Biochemist: The target is a hemerythrin HHE cation binding domain-containing protein from Flavobacteriaceae. What surface does our 92-residue minibinder cover?

Target: MENKAHHYRYIEWKSPDEMHFSSLQWKSELNFIKDEHRFFEDMLKEYTMPIIESQLFTVVRELIQQLDHSRKDLVLLEQKVNDHSNRLQKLLEDIDTPREGRIYRDEHKILLNEVIHFSRQYKRLKKDIFEAVTKALKQQRQKRLLPKE

Starting binder: MTKKERYKEWVEKLVDLIKESKKSNPNSEKHRKKFRKSAKKLIKEMAKDFSPDGVKGVFFFLLLELSNDGLFDDDDEALFIIADIIEEVLDE

Structural biologist: A helical surface where the target's Phe39, Phe40, Met43, Phe130 and Leu137 form a nonpolar patch, bordered by charged residues. The binder meets it mainly with helices 3 and 4, and helix 1 reaches one edge. All structures and binding effects here are model predictions, so experiments might show something different.

Biochemist: Start with the binder's Leu79Phe, in helix 4. Predicted gain, loss, or wash?

Structural biologist: Loss. Leu79 rests against the target's Leu137, and with phenylalanine the model cannot place the binder reliably. The ring may be too bulky for this spot. The starting design remains the running best.

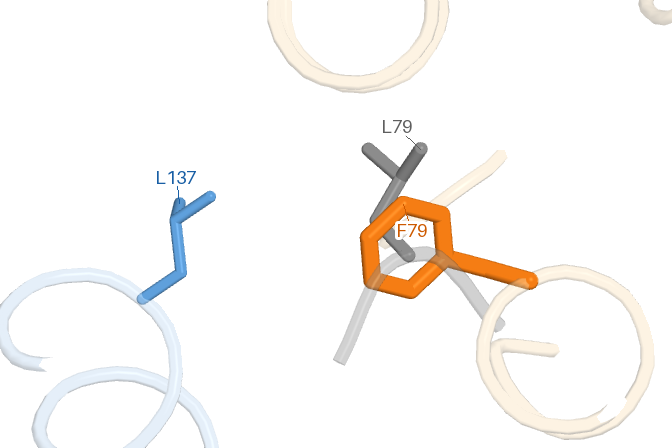
Leu79Phe near the target's Leu137, with the old side chain gray, the new one orange and target residues blue. These views use one predicted model apiece and draw its polar contacts as dashes; the description keeps to bonds found in a majority of the models.

Biochemist: Is Phe60Glu, in helix 3, predicted to strengthen or weaken binding?

Structural biologist: Weaken it. Phe60 nestles among the target's Phe40, Met43, Ile129 and Phe130, while the variant has no dependable binding arrangement. Burying a carboxylate among nonpolar side chains is probably costly. The edit is dropped.

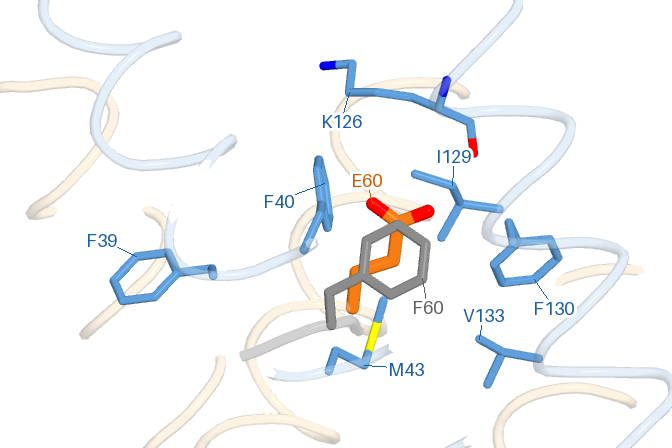
Phe60Glu among the target's Phe40, Met43, Ile129 and Phe130.

Biochemist: Do Pro52Ser and Phe80Met together raise, lower, or preserve predicted binding?

Structural biologist: They lower it, and neither is kept. Pro52, in helix 3, has no lasting contact with the target, while Phe80, in helix 4, leans on the target's Lys138. The variant's placement is uncertain. Losing either proline's rigidity or the aromatic surface could be responsible.

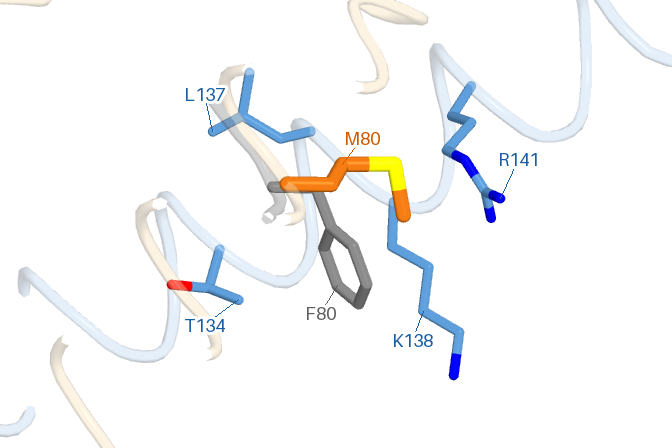
Phe80Met, overlaid on the earlier design's pose, near the target's Thr134, Leu137, Lys138 and Arg141.

Biochemist: Is Phe60Met expected to bind worse?

Structural biologist: No, about equally. Methionine keeps the ring's partners and also reaches the target's Val133. Elsewhere, the binder's Lys4 and Phe61 meet the target's Phe32, and Phe59 meets its Leu137. A flexible nonpolar chain seems an adequate substitute, but the added contacts bring no clear advantage, so the running best stands.

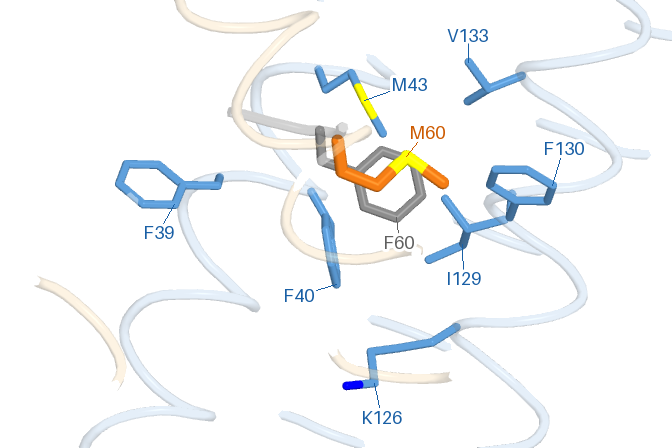
Phe60Met beside the target's Phe40, Met43, Ile129, Phe130 and Val133.

Biochemist: Are Pro52Asn and Asp76His together expected to increase affinity?

Structural biologist: No; a decrease is expected, and the model settles on no clear complex. Asp76, in helix 4, forms a salt bridge with the target's Arg144, which a mostly neutral histidine is unlikely to replace. But Pro52 changes too, so the cause stays open. Both edits are dropped.

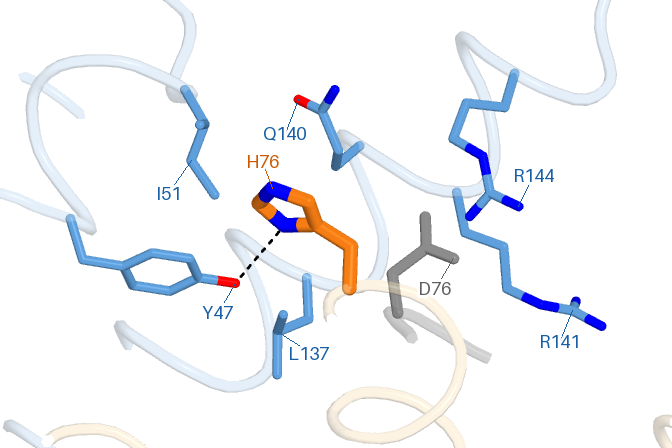
Asp76His near the target's Gln140, Arg141 and Arg144.

Biochemist: Quick check on Lys4Glu, in helix 1: predicted gain, loss, or wash?

Structural biologist: Loss. Lys4 makes a salt bridge with the target's Asp35, and the variant cannot be positioned with any certainty. Reversing the charge plausibly turns attraction into repulsion. Lysine stays.

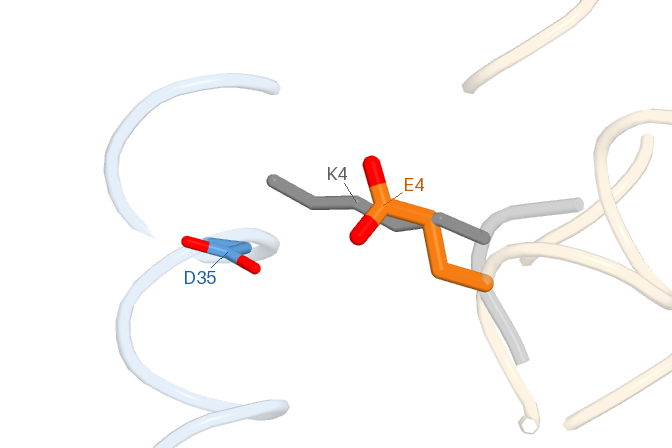
Lys4Glu beside the target's Asp35.

Biochemist: Is its neighbor's edit, Lys3Arg, predicted to strengthen or weaken binding?

Structural biologist: Neither; predicted binding stays about the same. Both side chains lie against the target's Phe32, and arginine adds a salt bridge to its Glu29. Exposed ion pairs compete with water, which may be why this one earns so little. The edit is not carried forward.

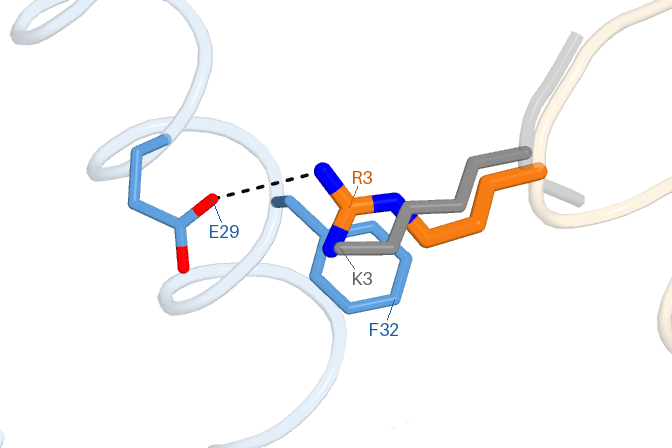
Lys3Arg near the target's Glu29 and Phe32.

Biochemist: Does Phe61Val, in helix 3, raise, lower, or preserve binding in the model?

Structural biologist: Lowers it. Phe61 sits against the target's Phe39, and with valine no trustworthy arrangement emerges. Valine is probably too short to replace that meeting of rings, and its branching near the backbone suits helices poorly. Phe61 stays.

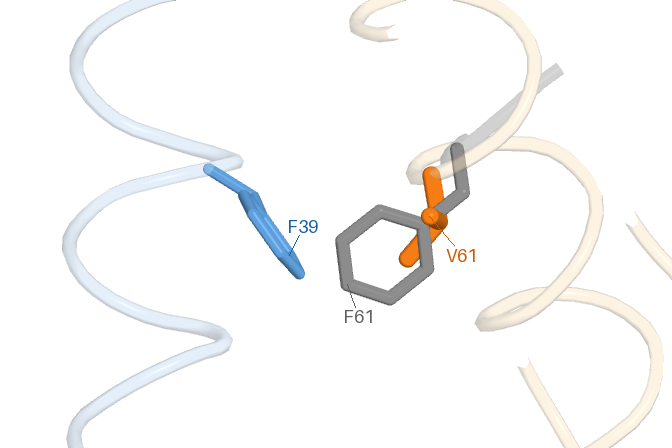
Phe61Val beside the target's Phe39.

Biochemist: Is the variant with Phe72Leu and Leu79Tyr, both in helix 4, expected to bind worse?

Structural biologist: Yes, worse, so it is discarded. Phe72 touches the target's Ile51 and Leu137, and Leu79 shares Leu137. After the edits, the binder's position is unresolved. I suspect the tyrosine, since a ring at 79 already fared badly alone, but this step cannot separate the two.

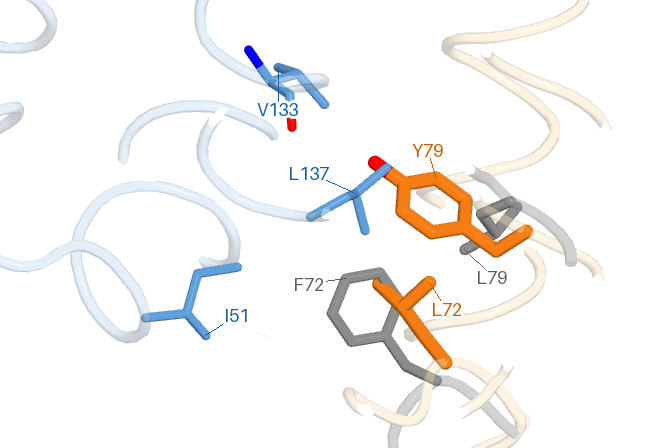
Phe72Leu and Leu79Tyr, overlaid on the earlier design's pose, near the target's Ile51, Val133 and Leu137.

Biochemist: Is Leu64His, in helix 3, expected to increase affinity?

Structural biologist: Yes, an increase is expected. Histidine keeps leucine's contact with the target's Phe39, and the binder's Phe61 now reaches the target's Phe32. A flat, polar ring may suit this border of the nonpolar patch, lying against Phe39 while tolerating water. This variant becomes the running best.

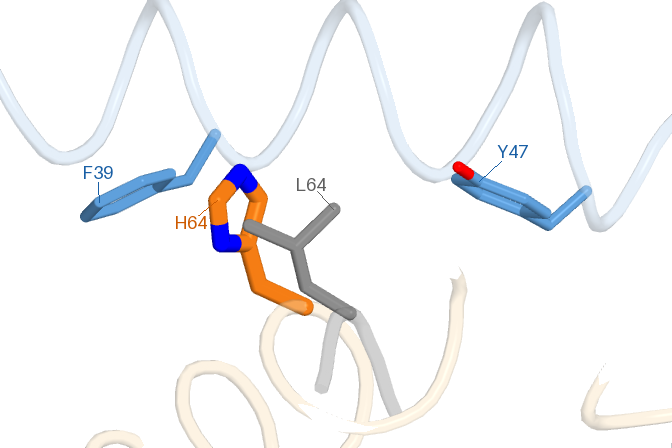
Leu64His near the target's Phe39 and Tyr47.

Biochemist: On that background, Phe60Val: predicted gain, loss, or wash?

Structural biologist: Loss. Phe60's contacts with the target's Phe40, Met43, Ile129 and Phe130 give way to a complex the model cannot define. Since methionine is tolerated, being nonpolar is apparently not enough, and valine probably lacks the reach. The edit is dropped.

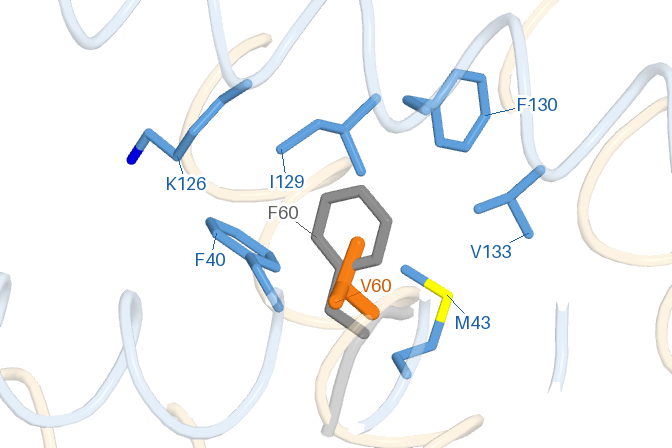
Phe60Val among the target's Phe40, Met43, Ile129 and Phe130.

Biochemist: Is Asp75Asn, in helix 4, predicted to strengthen or weaken binding?

Structural biologist: Strengthen it. Neither side chain touches the target consistently, so contacts don't explain this. Removing a negative charge from the binder's acidic run, Asp73 through Glu77, might ease internal repulsion, but that is conjecture. Asn75 joins the running best.

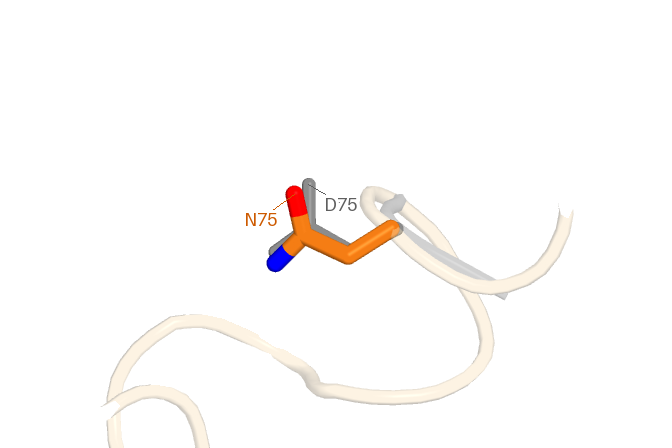
Asp75Asn, with no target residue near enough to be drawn.

Biochemist: Do Phe60Leu and Phe72Leu together raise, lower, or preserve predicted binding?

Structural biologist: They raise it, and both are kept. Leu60 retains the target's Phe40, Met43 and Ile129, trading Phe130 for Val133. Leu72 keeps Tyr47 but gives up Ile51, Leu137 and Gln140. Elsewhere, the binder's Asp53 gains a salt bridge to the target's Lys126, Leu63 reaches its Val133, and Asp76 leaves its Gln140. The smaller side chains may let the helices settle better, though neither edit can take the credit alone.

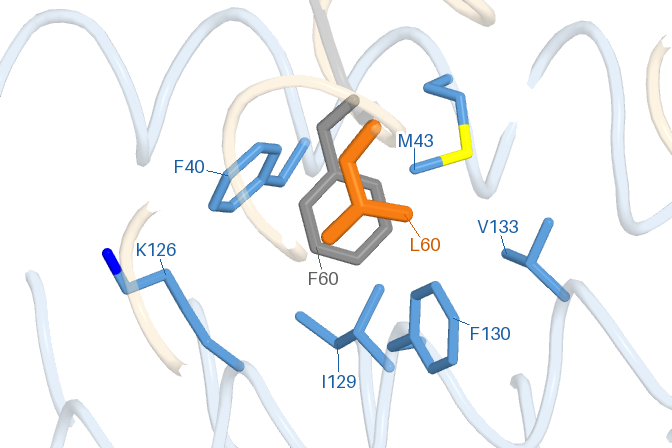
Phe60Leu beside the target's Phe40, Met43, Ile129, Phe130 and Val133.

Biochemist: Is the variant with Gly57Ser and Asp84Glu expected to bind worse?

Structural biologist: No, better. Gly57, in helix 3, has no regular partner, whereas serine hydrogen-bonds to the target's Glu36 and Lys126. Position 84, in helix 4, makes no persistent contact either way, and the binder's Phe80 gains the target's Leu137. The hydrogen bonds are the likeliest explanation, but both replacements also favor a helix more than the originals, and neither is tested alone. Both enter the running best.

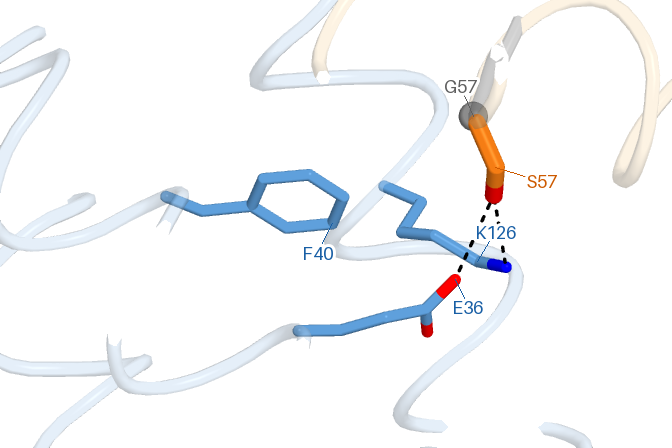
Gly57Ser near the target's Glu36, Phe40 and Lys126.

Biochemist: Is Lys3Arg expected to increase affinity on this background?

Structural biologist: No; no real change is expected. Arginine again keeps the target's Phe32 and pairs with its Glu29, while the binder's Lys4 loses touch with Phe32. The extra salt bridge seems to be worth little in either setting, and Lys3 stays.

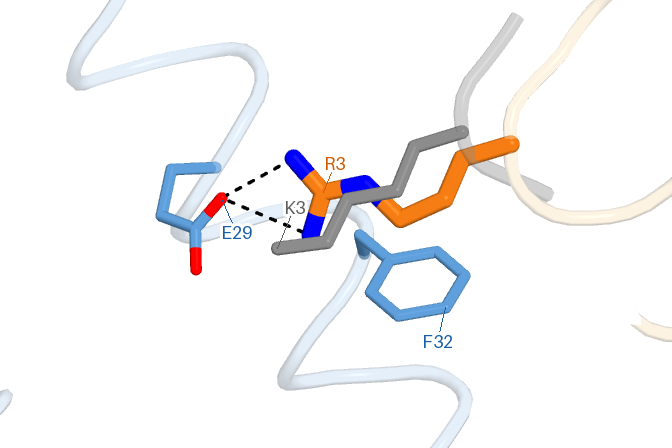
Lys3Arg beside the target's Glu29 and Phe32.

Biochemist: Lys56Leu, in helix 3: predicted gain, loss, or wash?

Structural biologist: Gain. Lys56 touches the target's Phe130, and leucine adds its Lys126 and Lys127. Lysines have long hydrocarbon stems, so leucine can plausibly lie against them without bringing another positive charge close. The binder's Phe80 and Ala83 also pick up the target's Thr134 and Phe130, respectively, while Leu60 loses its Met43. Leu56 is carried forward.

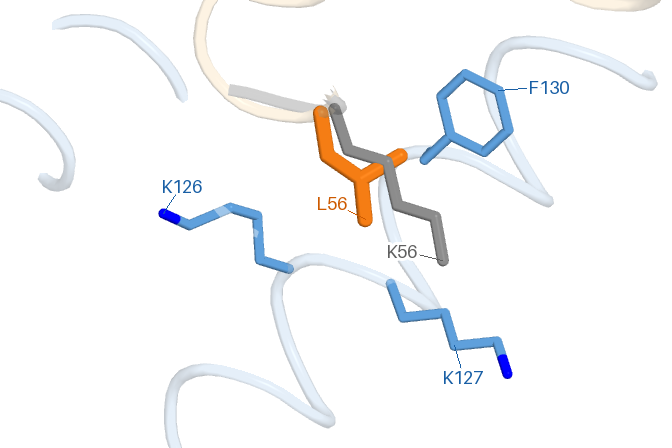
Lys56Leu beside the target's Lys126, Lys127 and Phe130.

Biochemist: Is Ile86Ala, in helix 4, predicted to strengthen or weaken binding?

Structural biologist: Weaken it, by a large margin. Alanine still touches the target's Phe130, but a methyl group presumably covers much less of the ring and may support the binder's own fold less well. The binder's Phe80 loses the target's Thr134, and new contacts from Leu60 to its Val133 and Leu63 to its Leu137 don't compensate. Ile86 stays.

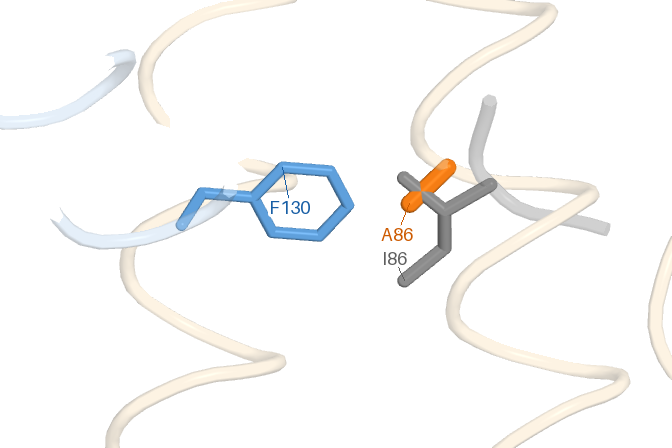
Ile86Ala beside the target's Phe130.

Biochemist: Does Leu79Phe raise, lower, or preserve predicted binding on the current running best?

Structural biologist: It lowers it sharply and is dropped. The ring still meets the target's Leu137, but the binder's Phe80 and Ala83 lose the target's Thr134, and Asp53 loses its close fit against Lys126. Phe59 gains the target's Thr134 and Leu60 regains its Met43. That reshuffling suggests the ring pushes helix 4 out of place, which fits the earlier results at 79.

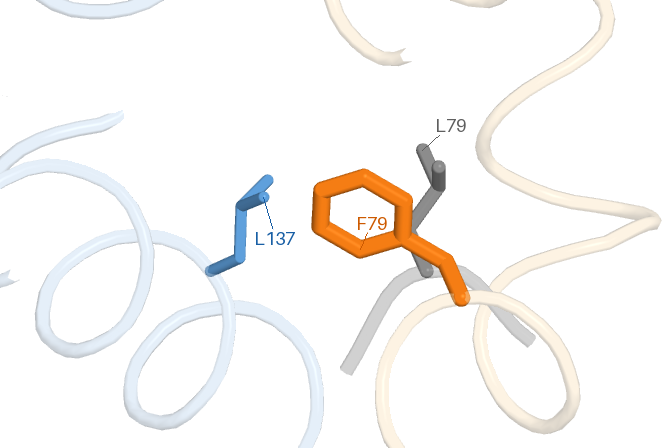
Leu79Phe against the target's Leu137.

Biochemist: Which design comes out best overall?

Structural biologist: The one carrying Lys56Leu, Gly57Ser, Phe60Leu, Leu64His, Phe72Leu, Asp75Asn and Asp84Glu. It is predicted to bind far better than the starting design, with a confidently modelled interface.

Final binder: MTKKERYKEWVEKLVDLIKESKKSNPNSEKHRKKFRKSAKKLIKEMAKDFSPDGVLSVFLFLLHELSNDGLLDDNDEALFIIAEIIEEVLDE

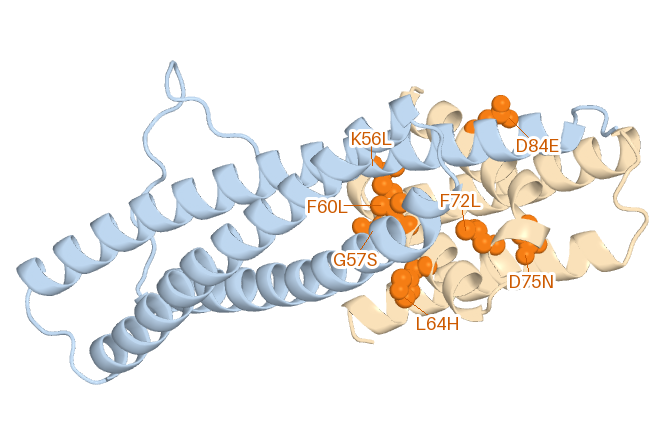
The whole final complex, with the target pale blue, the binder pale orange and the side chains that differ from the start as orange spheres.

Biochemist: So what does this target want from a binder?

Structural biologist: The predictions favor a nonpolar center with carefully sized side chains. Binder position 60, facing the target's Phe40 and Ile129, takes leucine, methionine or phenylalanine. Phe61 covers the target's Phe39 and its neighbors, Leu79 fits its Leu137, and Leu56 and Ile86 lie against its Phe130.

Around that center, they favor matched polar groups. In the final model, the binder's Ser57 hydrogen-bonds to the target's Glu36 and Lys126, and His64 to its Asp42 while touching Phe39. The binder's Asp53 and Asp76 pair with the target's Lys126 and Arg144, though no edit isolates their value.

They disfavor glutamate or valine at 60, shrinking 61 to valine or 86 to alanine, a ring at 79, and a negative charge at 4, near the target's Asp35. Both variants that replace Pro52 also fare worse, though each carries a second edit. An extra exposed salt bridge from position 3 offers little, and the predicted fit seems to depend more on each side chain's size and chemistry than on adding contacts.